The starting design is a 126-residue nanobody that lays its CDR3 loop across the helices of a DUF1707 domain-containing protein from Synechococcaceae cyanobacterium SM2_3_1, while CDR1 touches the end of the target chain. All structures and binding changes described here are computed predictions rather than measurements.

Target sequence: MDIASVRAIVDRALADGKLTAAEHDEIEAAILADGVVTVEEMELLESIAEQVRQGQIELIGPDGRPV

Starting nanobody: EVQLVESGGGLVQPGGSLRLSCAASGRTVSVNSMAWFRQAPGQEREFVAGIIVSNRSTLYADSVRGRFTNSRDNSKNTLYLQMNSLRAEDTAVYYCAAGIFNIPAALSRPGVYLYWGQGTLVTVSS

Here is the predicted structure of the unmutated complex.
């Protein structure tokens, strides 16, 4: 899985301001798919975390409620 | 929202031991990683040890490997750091951090963590 595929998943999640449990799992699976975690992928994870800290993304649990 | 409270810091002689605790409370179901970082005066925050909650996979900074042991009590949502053979350079404020990612390679990166404790001071003084 290349970085462009991971970014597309992230862009989709960011478009509605919500990161669902399924999207979270999909992003992590894509990052781990080839057994190598790149610096670019780690920076992407940091960007997601920053957007959550800033309130731009809301984390949604598997029951559909905010976590 | 997750709250993290560190405890167990104090003054100890070189060669001594301390055990730090970090109790997590709140919406802890989303906590998938936890770590210890430390910061000495005038220095940047430094990774010490991290753990993936689900499989207990642990990463240590080279400077503490063999001396510190990271462990977690899943039933209490509490992270422990057993610090043995303490040295003067271990003197710092120790911070607990928690995040959502299950990525062992990212454990050492402070930017992946969502929640931070207020810190507990460890002083190693001869």
């Amino acid at each position: 899985m290349d970085i462009a595929s991971v970014r597309a998943i992230v862009d989709r999640a960011l478009a509605d301001g919500k990161l669902t449990a399924a999207e979270h799992d999909e992003i992590e699976a894509a990052i781990l798919a080839d057994g190598v975690v790149t610096v670019e992928e780690m920076e992407l994870l940091e960007s997601i975390a920053e957007q959550v800290r800033q309130g731009q993304i809301e984390l949604i649990g598997p029951d559909g409620r905010p976590v | 929202e997750v709250q993290l409270v560190e405890s167990g810091g104090g003054l100890v002689q070189p060669g001594g031991s301390l055990r730090l605790s970090c109790a997590a409370s709140g919406r802890t179901v989303s906590v998938n990683s936890m770590a210890w970082f430390r910061q000495a005066p005038g220095q940047e925050r430094e990774f010490v040890a991290g753990i993936i909650v689900s499989n207990r996979s642990t990463l240590y900074a080279d400077s503490v490997r063999g001396r510190f042991t990271n462990s977690r009590d899943n039933s209490k949502n509490t992270l422990y750091l057993q610090m043995n053979s303490l040295r003067a350079e271990d003197t710092a404020v120790y911070y607990c951090a928690a995040g959502i990612f299950n990525i062992p390679a990212a454990l050492s990166r402070p930017g992946v963590y969502l929640y931070w404790g207020q810190g507990t001071l460890v002083t190693v003084s001869s």

Numbering is sequential along each chain and follows no antibody scheme. Binder Phe101 and Ile103 cover a largely hydrophobic patch that includes target Leu32, Val37, Leu45 and Ile48. Backbone hydrogen bonds tie CDR3 to target His24, Glu28 and Arg53, and binder Arg109 forms a salt bridge with target Glu46. Each variant is made from, and compared with, the best design so far, called the parent.

F101Y with G111A seems to leave predicted affinity intact, and the parent is kept. The tyrosine hydrogen-bonds to the backbone of target Leu45 and trades Ile48 for Glu28, while the alanine reaches target Glu46. Gains and losses may cancel.

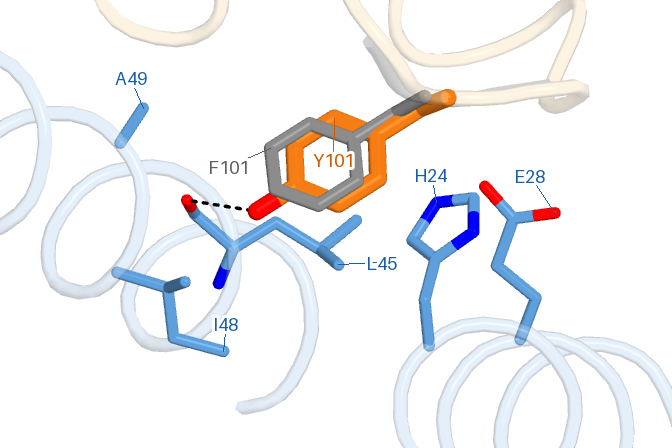
F101Y near target His24, Glu28, Leu45 and Ile48, with the old side chain gray, the new one orange and target residues blue. Here and below, any dashes link polar atoms that lie close in one sampled model; only those that persist from model to model count as bonds in the text.

The binder with A105F is predicted to underperform the parent. The ring rests on target Val37, as alanine does, and binder Ile103 loses that contact. The previous variant tolerates the same loss, so the contacts do not explain the result.

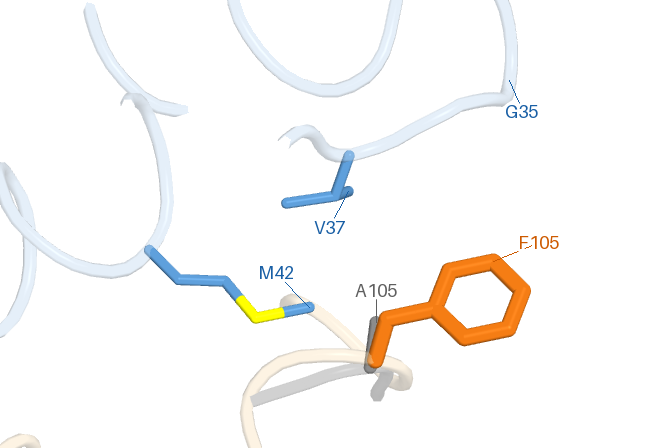
A105F beside target Val37 and Met42.

For V112L with Y113N, computed binding shows a loss relative to the parent. Leucine extends from target Glu46 to Met42 and Leu45, and asparagine keeps the backbone bond to target Arg53. Binder Ile103, however, leaves target Glu28 and Val37, suggesting that the loop sits less snugly.

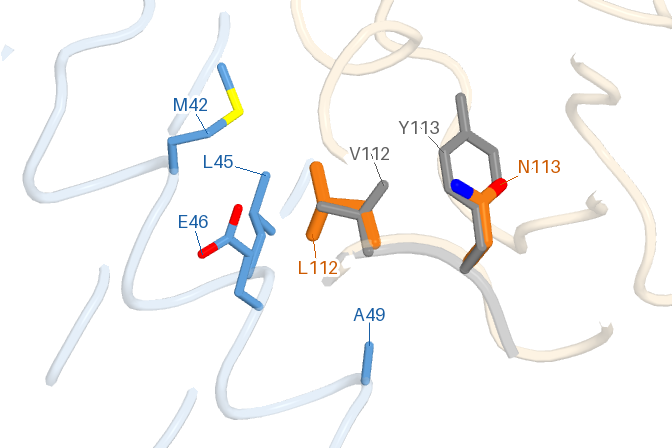
V112L and Y113N with target Met42, Leu45 and Glu46.

Checked in silico, N102S with G111R looks like an upgrade, and this variant becomes the parent. Serine keeps the backbone bond to target Glu28 but gives up asparagine's additional hydrogen bond. Arginine retains the backbone bond to target Arg53 and lies against Glu46, where a positive charge should be welcome. Neither substitution can be credited alone.

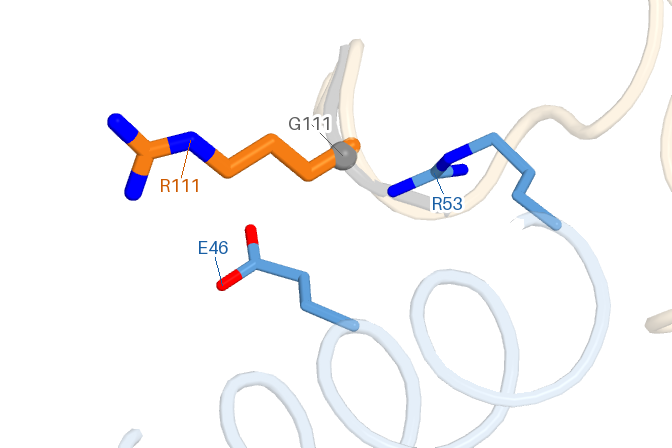
G111R beside target Glu46 and Arg53.

Together, S30R, N32P, I100L and I103M seem to diminish predicted affinity. Arginine exchanges target Val67 for a salt bridge with Asp25, and methionine loses target Val37, while proline and leucine leave their positions' contacts unchanged. Binder Arg27 also leaves target Val67, so a looser hold on the target's tail may contribute.

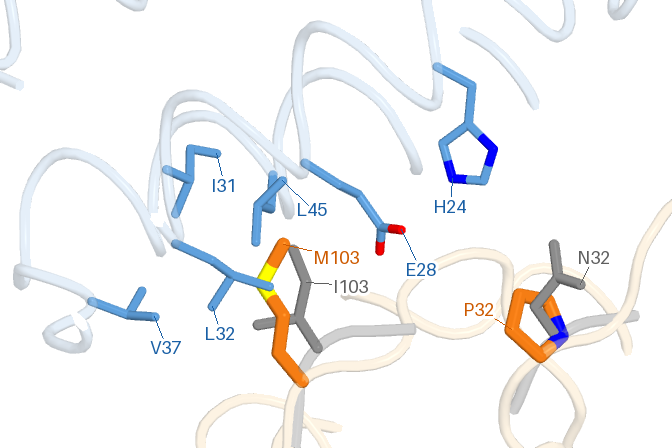
I103M and N32P with target His24, Ile31, Leu32 and Val37.

The binder with S30D, A106M, R111P and V112F is expected to fall short of the parent. Methionine gains target Met42, Leu45 and Glu46, but phenylalanine loses valine's close fit against the last two. Aspartate and proline preserve their positions' contacts, though both substitutions make the binder more negative, which may not suit this acidic target.

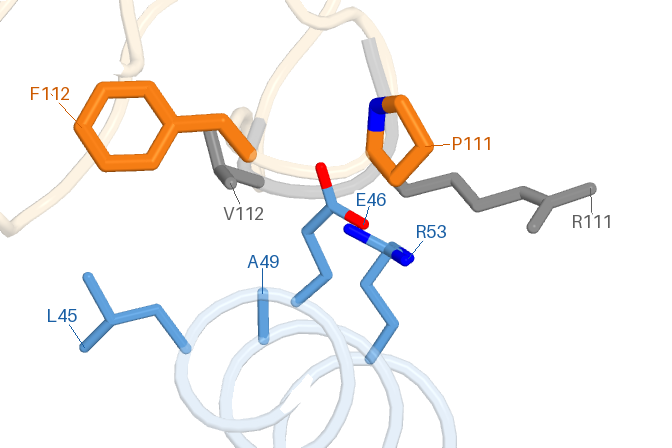
R111P and V112F near target Leu45, Glu46 and Arg53.

Modelled binding for F101L with S102V comes out below the parent's. Binder Phe101 touches target His24, Glu28, Leu45 and Ile48, whereas leucine reaches only Leu45. Valine keeps the backbone bond to target Glu28, so losing the broad ring is the likelier, though unisolated, cause.

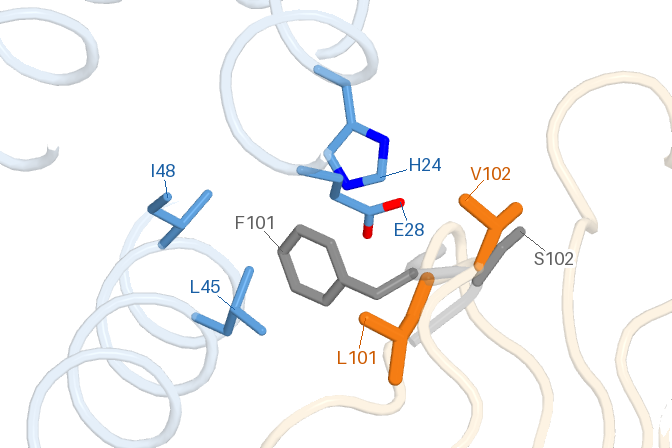
F101L and S102V among target His24, Glu28, Leu45 and Ile48.

In silico, S54K with A105G looks neutral, and the parent stays. Binder position 54, in CDR2, makes no lasting contact with either side chain. Glycine gives up target Val37 and only grazes Met42, suggesting that the alanine's methyl group matters little.

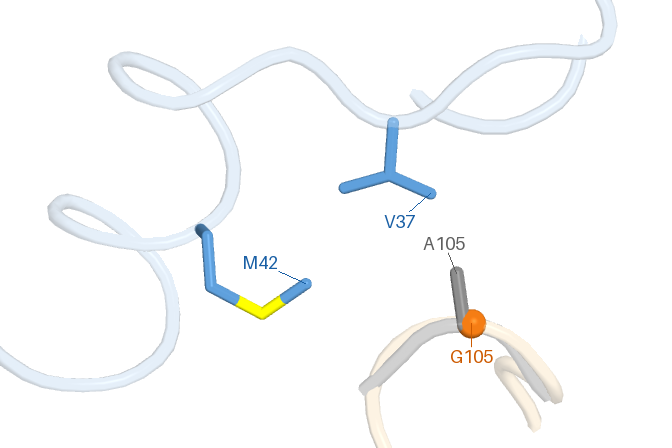
A105G near target Val37 and Met42.

The combination of N32R, F101M, S102V and L114F seems to diminish predicted affinity sharply. Arginine gains a salt bridge with target Asp25 and the new phenylalanine adds target Leu59, but methionine loses target Leu45 and Ile48. This again points to the ring of binder Phe101, although both variants that remove it also carry S102V.

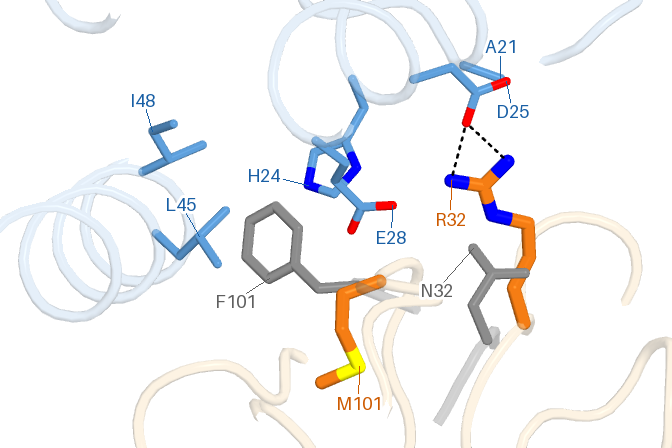
F101M and N32R with target His24, Asp25, Leu45 and Ile48.

The binder with R109P and Y113F is predicted to trail the parent by a wide margin. Proline touches target Met42 and Glu46 without arginine's salt bridge, while phenylalanine keeps the backbone bond to target Arg53. Binder Ile103 and Ala105 both lose contacts, so proline's rigid backbone may distort the loop.

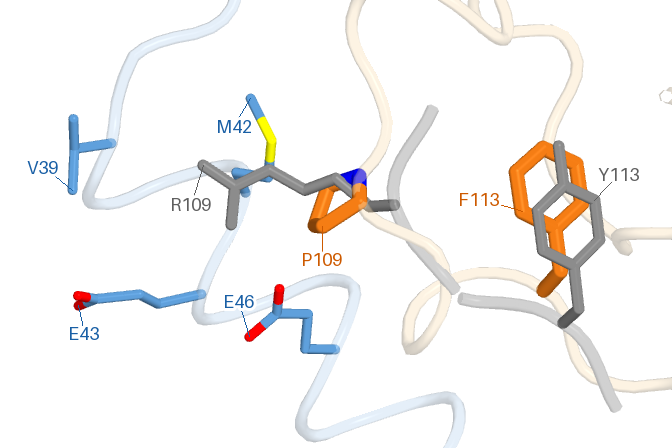
R109P and Y113F with target Met42, Glu43 and Glu46.

For S30M, computed binding shows a gain over the parent, and the substitution is carried forward. Serine touches only target Val67, whereas the longer, flexible methionine also reaches His24. Nearby, binder Arg27 gains a salt bridge with target Asp63, and binder Val29 meets target Pro62. One side chain thus appears to settle much of CDR1.

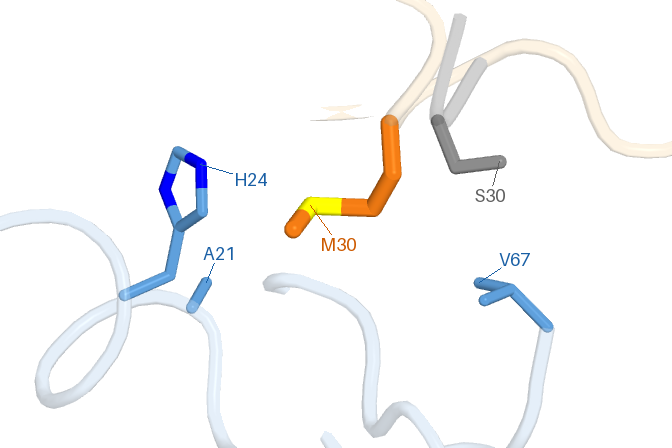
S30M beside target Ala21, His24 and Val67.

Evaluated in silico, R56G, S57R, R109H and V112T together make little difference and are not retained. The two CDR2 positions remain off the interface, and threonine lies on target Glu46 as valine does. Histidine keeps target Met42 but loses the salt bridge to Glu46, which therefore appears dispensable here.

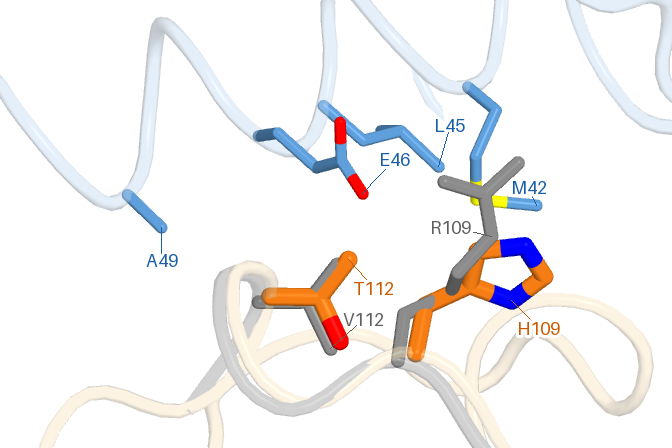
V112T and R109H near target Met42, Leu45 and Glu46.

R27Y, I100F, A106E and Y113L seem to weaken modelled affinity greatly. The new rings add target Gly61 and Leu19, respectively, but the salt bridge to target Asp63 gives way to a hydrogen bond. Leucine loses the backbone bond to target Arg53. Glutamate only brushes target Met42, where alanine rests, and its charge probably suits that nonpolar spot poorly.

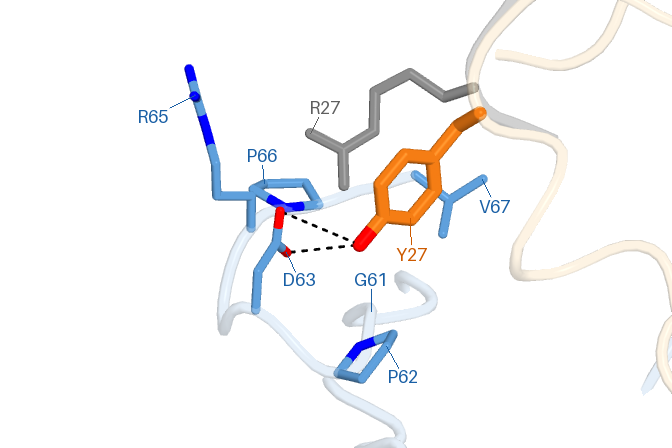
R27Y beside target Gly61, Asp63 and Val67.

The binder with V29S, I100M, A106V and S108I is predicted to outbind the parent, and replaces it. Methionine keeps target His24 and Leu59 and adds Leu19, while valine extends from target Met42 to Leu45. Serine still touches target Pro62, and binder position 108 remains out of steady contact. Fuller hydrophobic packing plausibly explains the gain, though no substitution is isolated.

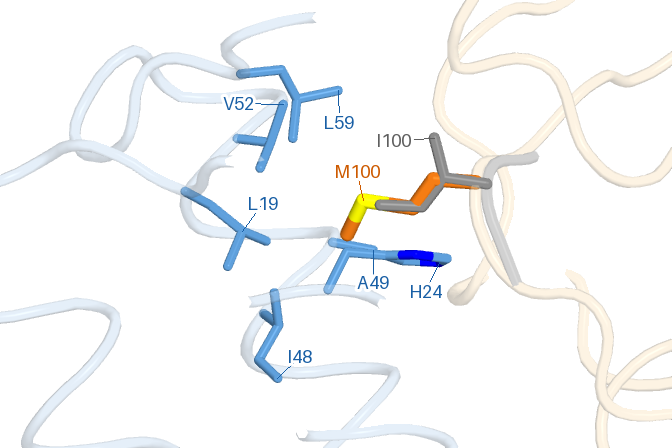
I100M among target Leu19, His24 and Leu59.

With M30F and I103R, computed binding falls far below the parent's. Phenylalanine trades target Gly61 for Leu59 and Ile60, possibly crowding binder Met100, which loses target Leu19 and Leu59. Arginine keeps target Ile31 but abandons Glu28, Leu32 and Val37, as might be expected of a charge on a mostly hydrophobic patch.

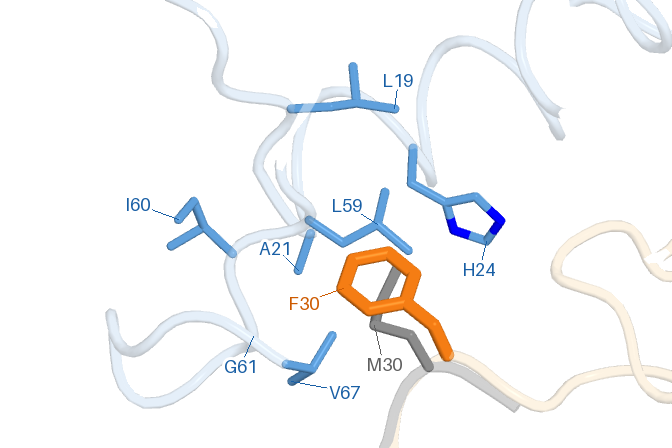
M30F near target Ala21, His24, Leu59, Ile60 and Val67.

Checked in silico, R111I with L114R looks like a large downgrade. Isoleucine loses both the salt bridge that binder Arg111 makes with target Glu46 in this parent and the backbone bond to target Arg53. The new arginine bonds to the backbone of target Val67 but gives up leucine's contact with Ala49. Either change could be responsible.

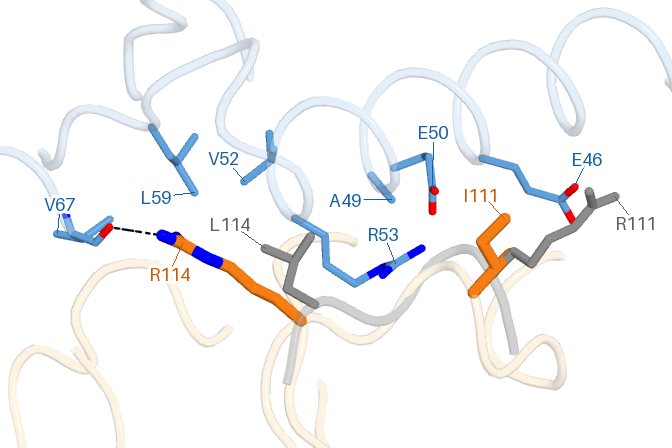
R111I and L114R with target Glu46, Ala49, Arg53 and Val67.

R27K seems to preserve predicted affinity, and the parent is unchanged. Lysine still touches target Val67 and bonds to the backbone of Pro66. It loses the salt bridge with target Asp63 but also escapes the like charge of Arg65, perhaps an even exchange.

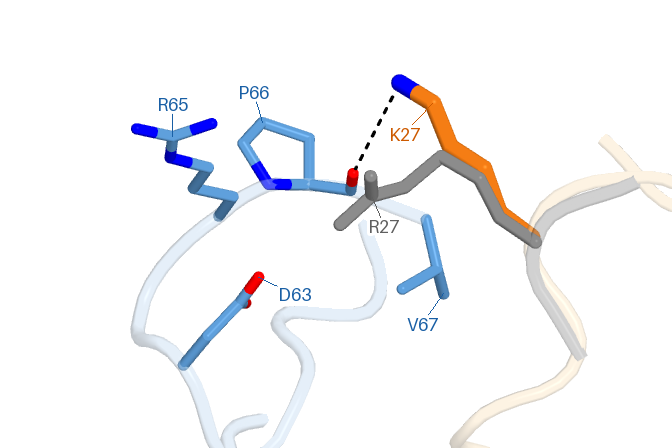
R27K beside target Asp63, Arg65, Pro66 and Val67.

The binder with R27F and S102E is expected to underperform the parent. Phenylalanine keeps none of arginine's hold on the target's tail. Glutamate retains the backbone bond to target Glu28 but brings a like charge beside it, so both substitutions may carry a cost.

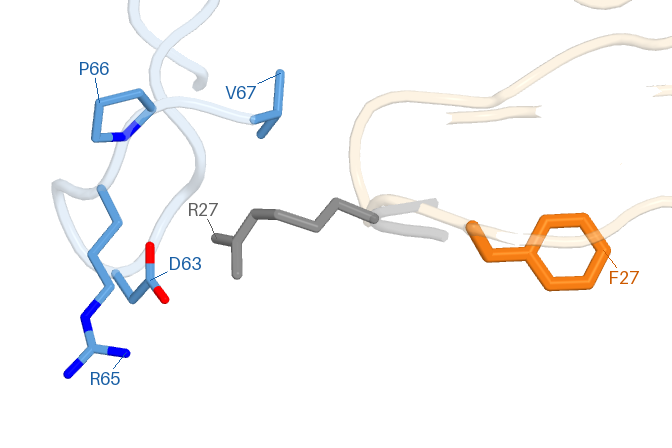
R27F with target Asp63, Arg65, Pro66 and Val67.

For M30G with M100I, the modelled result is weaker binding than the parent's. Glycine loses target Ala21, His24 and Gly61 and scarcely reaches Val67, while the return to isoleucine forfeits target Leu19. Binder Arg27 and Ser29 also lose contacts, consistent with Met30 supporting its CDR1 neighbours.

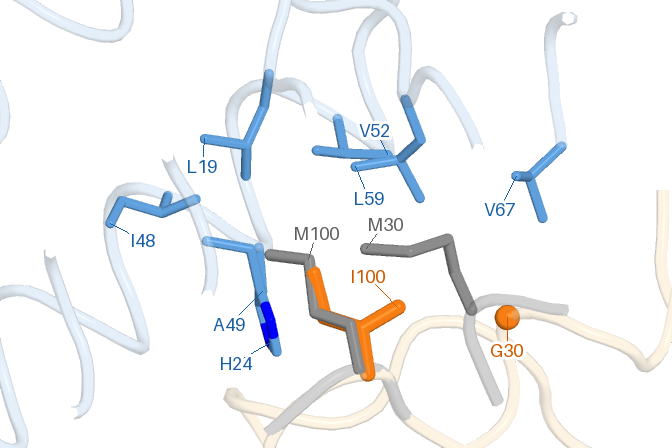
M100I and M30G near target Leu19, His24, Leu59 and Val67.

The best design overall carries V29S, S30M, I100M, N102S, A106V, S108I and G111R. It is predicted to bind far better than the starting design, and its interface is modelled with confidence.

Final nanobody: EVQLVESGGGLVQPGGSLRLSCAASGRTSMVNSMAWFRQAPGQEREFVAGIIVSNRSTLYADSVRGRFTNSRDNSKNTLYLQMNSLRAEDTAVYYCAAGMFSIPAVLIRPRVYLYWGQGTLVTVSS

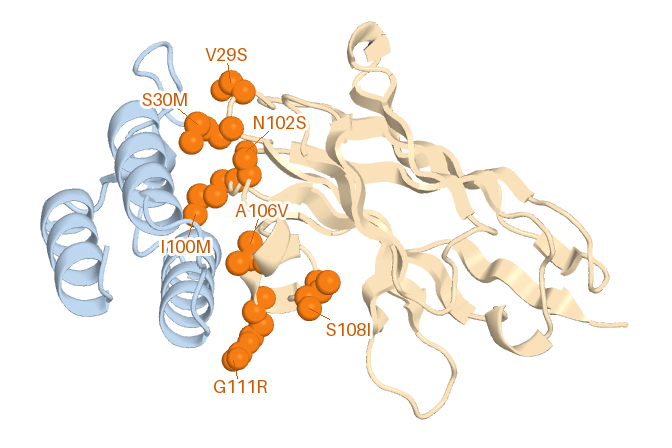
The final complex, with the target pale blue, the binder pale orange and side chains that differ from the start as orange spheres.

Against this target, the predictions favor a CDR3 that spreads hydrophobic side chains over the helices while keeping its backbone bonds to target His24, Glu28 and Arg53. That means an aromatic ring at binder position 101, isoleucine at 103 and leucine at 114, with methionine at 100 and valine at 106 extending the packing. A small polar residue at binder position 102 and arginine at 111 appear to suit the neighbouring target glutamates, although these CDR3 preferences rest on combined substitutions. In CDR1, methionine at 30 gives the only isolated gain, and either arginine or lysine at 27 holds the target's tail.

The predictions disfavor phenylalanine at binder position 105, along with variants that enlarge 112, place proline at 109 or 111, put acids at 102 or 106, or put arginine at 103 or 114. Added contacts tend to help only when the existing hydrophobic core stays largely in place.